Engineer: The target is UPF0235 protein FD136_1592 from Bacteroidota: MESFYSWDDDVLVLNILGTPGAKLNKIGKVKGNQLKVSVTAQPTDGKATDHMIAFLATQFKVAQKDIELVFGQFSIHKQLRIKNPSKLPAGITRK

The starting antibody Fv, numbered sequentially along each chain, is: VH: QVQLVQSGAEVKKPGASVKVSCKGSGYTFTNWEIHWVRQAPGQRLEWIGEIIPKYGAPKYNQKFKGRVTLTVDISASTAYMELSSLRSEDTAVYYCARLVWSFMWAAAFDIWGQGTLVTVSS VL: DVVMTQSPLSLPVTPGEPASISCRSSQSVLFSFGVNYLNWYLQKPGQSPQLLIYGASIRASGVPDRFSGSGSGTDFTLKISRVEAEDVGVYYCMQTYHLPFTFGQGTKVEIK

Structure prediction before any mutation:
Amino acid sequence: MESFYSWDDDVLVLNILGTPGAKLNKIGKVKGNQLKVSVTAQPTDGKATDHMIAFLATQFKVAQKDIELVFGQFSIHKQLRIKNPSKLPAGITRK
Amino acid sequence: QVQLVQSGAEVKKPGASVKVSCKGSGYTFTNWEIHWVRQAPGQRLEWIGEIIPKYGAPKYNQKFKGRVTLTVDISASTAYMELSSLRSEDTAVYYCARLVWSFMWAAAFDIWGQGTLVTVSS
Amino acid sequence: DVVMTQSPLSLPVTPGEPASISCRSSQSVLFSFGVNYLNWYLQKPGQSPQLLIYGASIRASGVPDRFSGSGSGTDFTLKISRVEAEDVGVYYCMQTYHLPFTFGQGTKVEIK
């Protein structure tokens, strides 16, 4: 069964199911092969994704430039690459 | 080498449908968005929509609402664009393109298919 | 929809001379950290478009350094320092910050 994350060396590859327009920015539960992530930004153009990247940067303790979107700028289905994160939320273990 | 190869030219009558294929090779098909763009003779490029192959999740330009359907076949590394209720104004070259995304460098179409001419005439 | 407006629409040039193409967007395409979601493409006669510049100013792989992009927010410029015969074709700007993605009208560069 495919995981919601994998490692490419020190790079965390993360499969996300986004929820824009939520009441809180939050890392939620795993659903299938995706980690649910909610943000308060509305789903207009790329703003929700930009806010999500900023939020996740604080959660994984990296600079925003260390997070690369692989796909899904305008989709709830996203994949991110996070370079060498210093903090890992529950359920993610180092390779 | 990375490439997108499209199906051949099509001639259709008004009211018919057309389905254009776009096969990706030389890369991991599910790691990239596929977008569709068209160009009528002498006109600017026009974005049709996108699809996320990993999830089959499409998004469309509202101009084509209800007439366009984007799908993928992951096992064949192929994306499809179907345009229905064809009109003469739909005569154009249709391109698929791969979107590369970089948070710090924005999105761009780095690889394009060769284009598929669709001619709609009575 | 964001309207992208190019100027000029036709640009006859002599080989070896510089060329400059303007692109304006009806809405800002500037994101945080100074990133502009603005691309330039060249469509040579009979070919698919090819990426020249992304992020307003970054050359795509394999693009000669005679091509440069500049600008921010709503006003952008593509420059060719010395036009060569292989540079003929139609140049398009495109924004990728707002859906739908939109292109400029194109600027046809040709040798006079």

How does it sit?

Analyst: All structures and binding effects here are computed, not measured. Heavy E33, I52, K54 and Y55 gather around target F71, and heavy K54 also forms a salt bridge with target E2. Heavy K59 and light L99 and F101 meet target F74 in the adjoining loop. CDR-H3 lies against target I53, L69 and Q73, while CDR-L1 reaches the target's helical D50 and Q64.

Engineer: What does heavy Y55N, in CDR-H2, do in the first round?

Analyst: It is predicted to bind far worse. The tyrosine rests against target Q34, F71 and H77, and a short, polar asparagine probably cannot cover that surface. The variant has no reliable pose to confirm this.

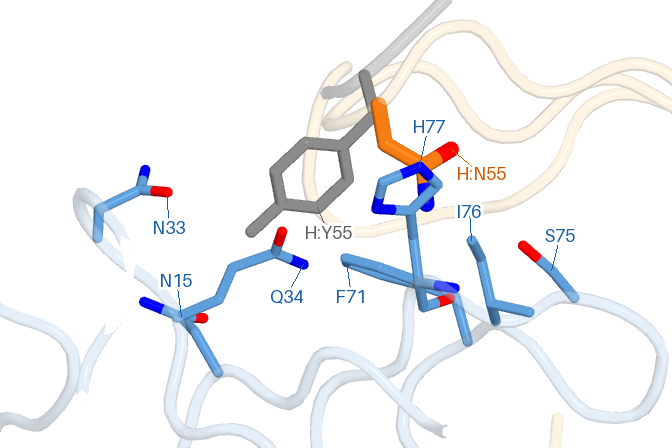
Heavy Y55N overlaid on the earlier pose, with the old side chain gray, the new one orange and target residues, including Q34, F71 and H77, blue. Each close-up shows one of several predicted models, with close polar atoms joined by dashes; the description keeps to bonds found in a majority of the models.

Engineer: And light F31D+Y97F, in CDR-L1 and CDR-L3?

Analyst: The pair is predicted to weaken binding greatly. Originally, light F31 contacts target D50, and light Y97 grazes the same area. Aspartate might repel D50, and phenylalanine lacks tyrosine's hydroxyl, but the variant cannot be placed confidently and neither substitution is isolated.

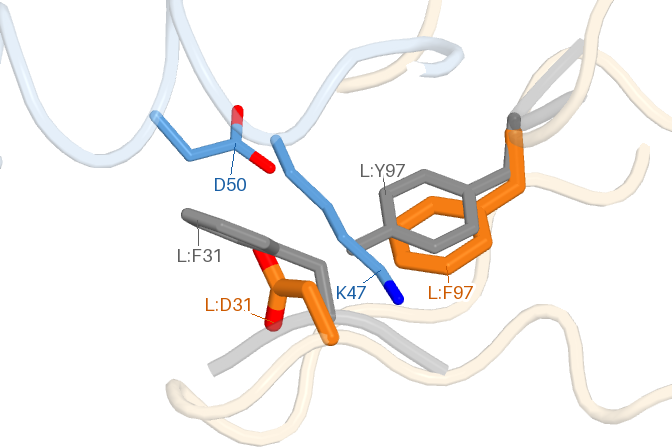
Light F31D+Y97F overlaid on the earlier pose, beside target K47 and D50.

Engineer: How about light F101W, in CDR-L3?

Analyst: It is inferior by the score. Either ring touches target F74, so the contacts don't explain the loss. Tryptophan may be too bulky there.

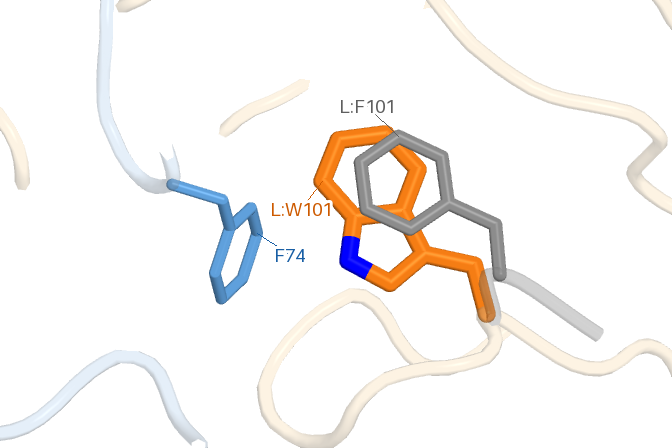
Light F101W beside target F74.

Engineer: What happens with heavy E50V+I52R, in CDR-H2?

Analyst: The modelled interface deteriorates sharply, leaving no dependable pose. Heavy E50 only brushes target F74, whereas heavy I52 sits against target F71 and S75. A long, charged arginine may disrupt that packing, though losing the glutamate could also matter.

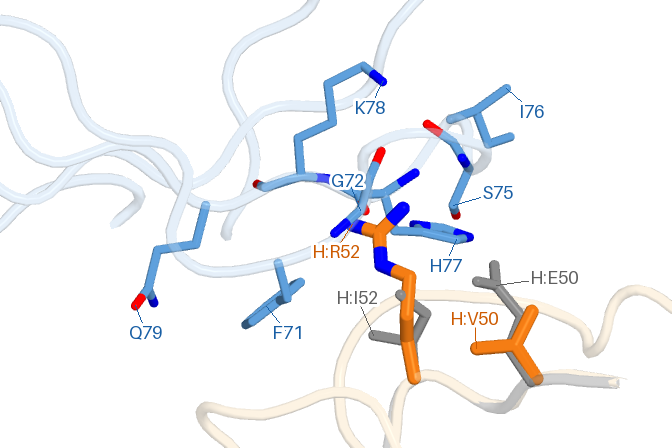
Heavy E50V+I52R superimposed on the earlier pose, near target F71, S75 and H77.

Engineer: And heavy E33Y, in CDR-H1?

Analyst: It is predicted to impair binding severely. The glutamate lies against target F71 and hydrogen-bonds to the backbone of target G72. A bulky ring probably cannot reproduce that geometry, although the variant's placement is uncertain.

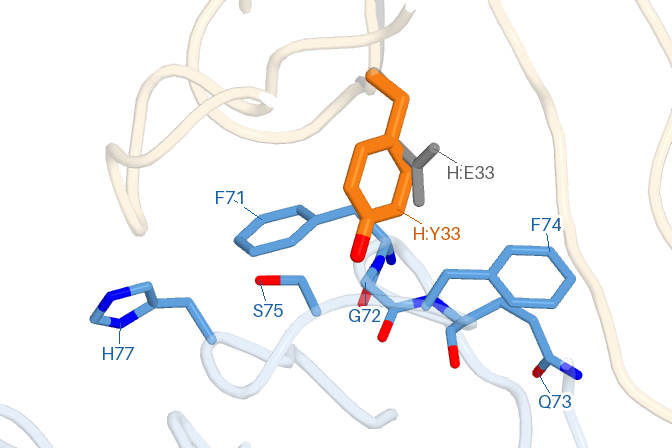
Heavy E33Y laid onto the earlier pose, near target F71, G72 and F74.

Engineer: What about heavy W101Y, in CDR-H3?

Analyst: This is predicted to bind better and becomes the current lead. Tyrosine keeps tryptophan's contacts with target L69 and Q73, adds V70 and F71, and hydrogen-bonds to the Q73 backbone. Heavy W105 also gains contact with target I53 and L69, suggesting that the smaller ring lets the loop settle closer.

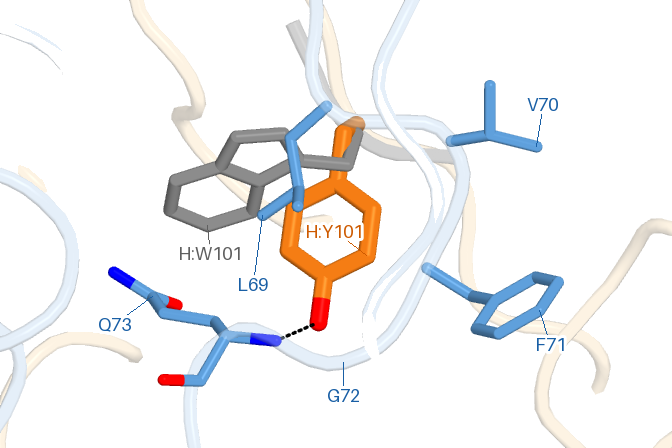
Heavy W101Y with target L69, V70, F71 and Q73.

Engineer: And heavy Y101P, at the same position?

Analyst: Proline is predicted to weaken binding, so tyrosine stays. Of this residue's contacts, only target V70 remains. Proline has neither the reach nor the hydroxyl, which plausibly explains the lost packing and hydrogen bond.

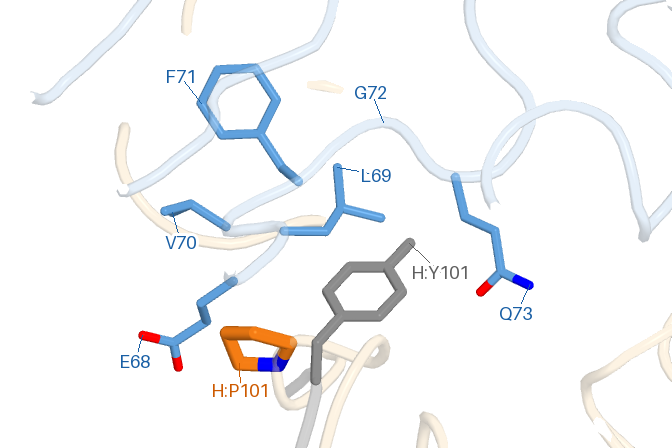
Heavy Y101P with target L69, V70, F71 and Q73.

Engineer: How does light F31G fare?

Analyst: The modelled interface improves, and the substitution is carried forward. By this round, the phenylalanine only skims target K47 and D50, and glycine just grazes D50. The gains lie elsewhere: light S32 meets target D50 and hydrogen-bonds to it through its own backbone, and heavy W105 packs against target I67. Glycine may free CDR-L1 to approach the acid. Losing this ring is therefore an unlikely explanation for the light F31D+Y97F result.

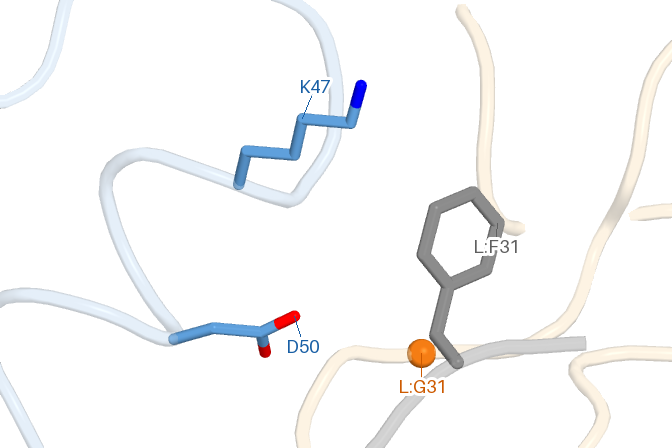
Light F31G beside target K47 and D50.

Engineer: What does heavy W105Y do in CDR-H3?

Analyst: Predicted binding is about the same, so tryptophan stays. Both rings cover target I53, I67, E68 and L69 and hydrogen-bond to the I67 backbone. Tyrosine adds a bond to the backbone of target Q64, with no evident benefit.

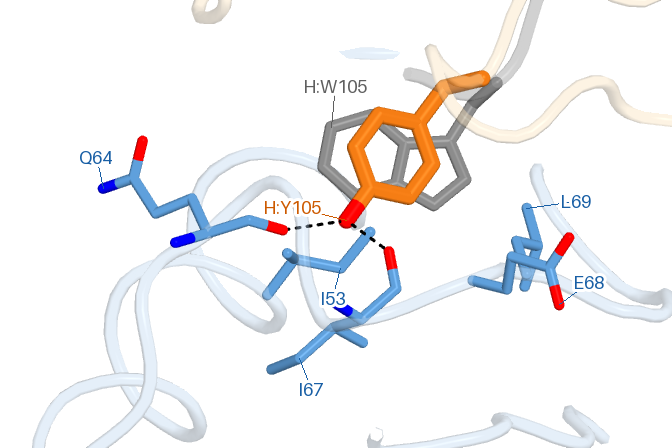
Heavy W105Y among target I53, Q64, I67 and L69.

Engineer: And light Y97E?

Analyst: It is predicted to bind worse. In the current lead, this tyrosine lies against target G46 and K47, forms a backbone-to-backbone hydrogen bond with G46, and also bonds to target D50. Glutamate merely brushes target K47 and F74. Light S32 loses its backbone bond to target D50, and light F33 loses contact with target A54. Both the missing ring and a negative charge near D50 could contribute.

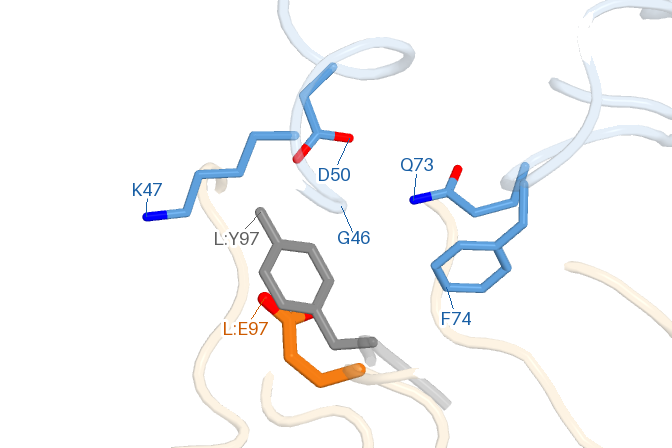
Light Y97E with target G46, K47, D50 and F74.

Engineer: What about heavy W32Y + light F101L?

Analyst: Together they are predicted to strengthen binding, and both enter the current lead. Heavy position 32, in CDR-H1, has no persistent target contact either way, and light L101 keeps the contact with target F74. Heavy K59 gains a hydrogen bond to the F74 backbone, while target D50 gains a bond from heavy W105 and packing from light Y97. A smaller side chain may seat F74 better, consistent with the light F101W result, but the credit cannot be divided.

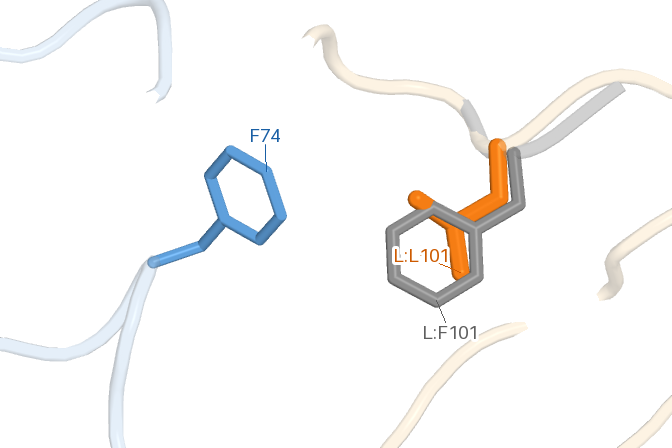
Light F101L beside target F74.

Engineer: How does heavy N31L, in CDR-H1, compare?

Analyst: It is about level by the score and is not kept. Asparagine lightly touches target V70, F71 and Q79. Leucine rests more firmly on V70, apparently adding little.

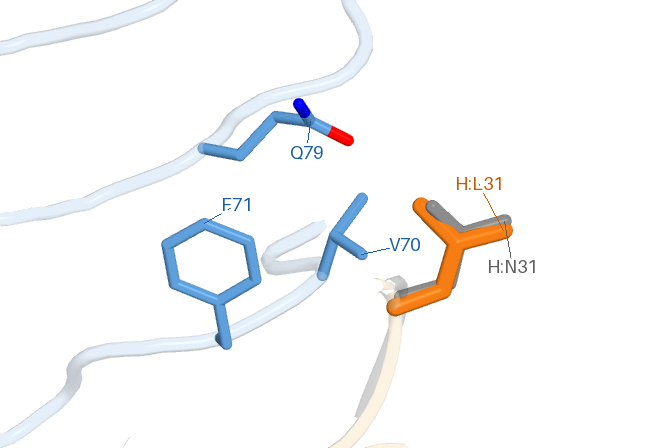
Heavy N31L near target V70, F71 and Q79.

Engineer: And heavy W105Q + light F33H?

Analyst: Predicted binding hardly changes, so the current lead stands. Glutamine retains contact with target I53 and L69, exchanging a hydrogen bond to target D50 for one to the I67 backbone. Light F33 lies against target D50, A54 and Q64, whereas histidine only skims D50 and Q64. Light Y37 gains a bond to target D50, so gains and losses may cancel.

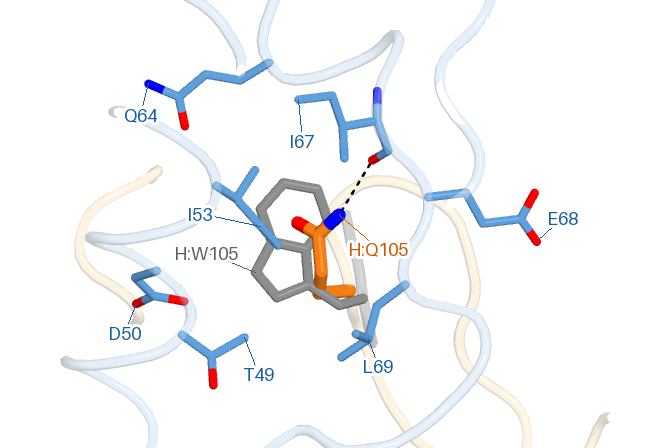
Heavy W105Q among target D50, I53, I67 and L69.

Engineer: What comes of heavy N31G+M104F?

Analyst: The modelled interface is about as good as before, and neither is adopted. Glycine, like asparagine, makes only glancing contact with target V70 and F71. In CDR-H3, phenylalanine leans on target K65 as methionine does.

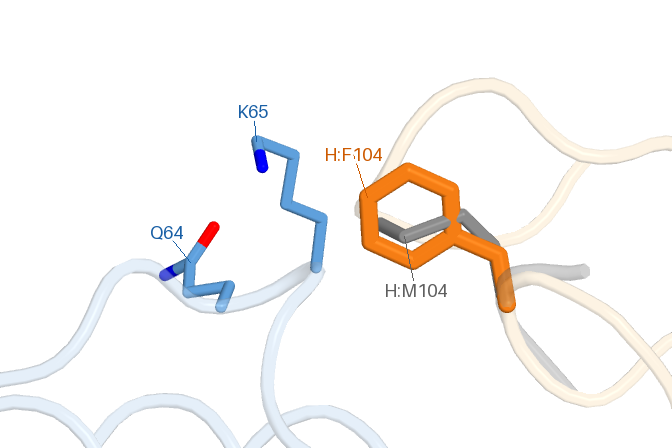
Heavy M104F beside target Q64 and K65.

Engineer: And heavy N31W+E33K?

Analyst: That variant is far inferior by the score, with no trustworthy pose. Heavy N31 is marginal to the interface, while heavy E33 engages target F71 and the G72 backbone. Lysine reverses the charge and its side chain cannot accept a hydrogen bond. Given heavy E33Y, it is the likelier cause, though the bulky tryptophan may contribute.

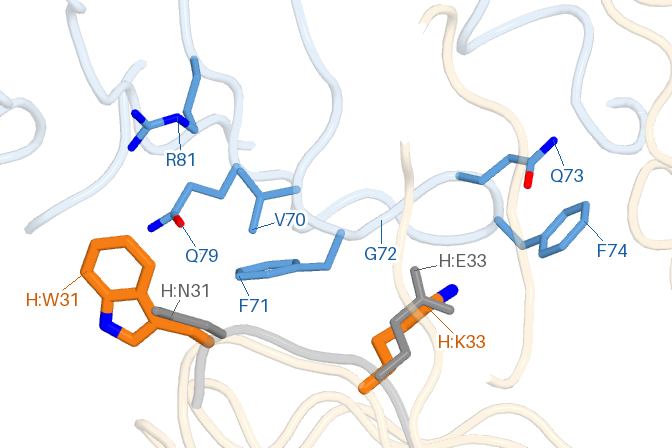
Heavy N31W+E33K near target V70, F71, G72 and Q79.

Engineer: Which design is best overall?

Analyst: The one carrying heavy W32Y+W101Y and light F31G+F101L. It is predicted to bind far better than the start, with a confidently modelled interface. Its sequence is: VH: QVQLVQSGAEVKKPGASVKVSCKGSGYTFTNYEIHWVRQAPGQRLEWIGEIIPKYGAPKYNQKFKGRVTLTVDISASTAYMELSSLRSEDTAVYYCARLVYSFMWAAAFDIWGQGTLVTVSS VL: DVVMTQSPLSLPVTPGEPASISCRSSQSVLGSFGVNYLNWYLQKPGQSPQLLIYGASIRASGVPDRFSGSGSGTDFTLKISRVEAEDVGVYYCMQTYHLPLTFGQGTKVEIK

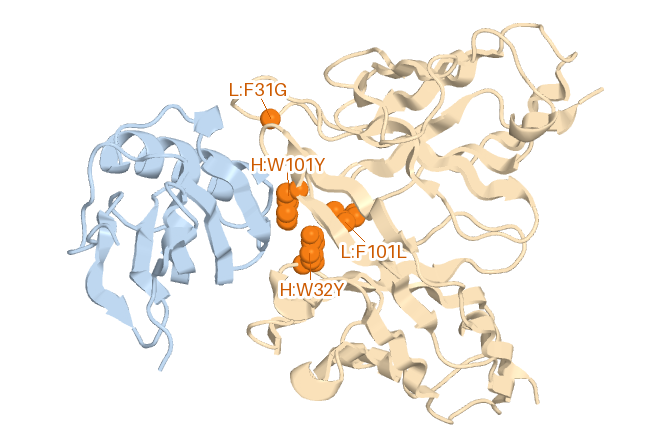
The whole final complex, with the target pale blue, the binder pale orange and side chains that differ from the start as orange spheres.

Engineer: What does this target want from a binder?

Analyst: Around target F71, the predictions favor close packing and hydrogen bonds to the target's backbone, supplied by acidic heavy E33, hydrophobic I52, and tyrosines at heavy 55 and 101. At target F74, they favor heavy K59 with moderately sized hydrophobic side chains, light L99 and L101. Around target D50, they favor glycine at light 31 and hydrogen-bond donors such as light S32 and Y97.

Heavy 31, 104 and 105 appear to tolerate some variety. The predictions argue against replacing heavy E33, shrinking heavy Y55, or putting proline at heavy 101, tryptophan at light 101 or glutamate at light 97. Arginine at heavy 52 and aspartate at light 31 are also suspect, though each appears only in a pair.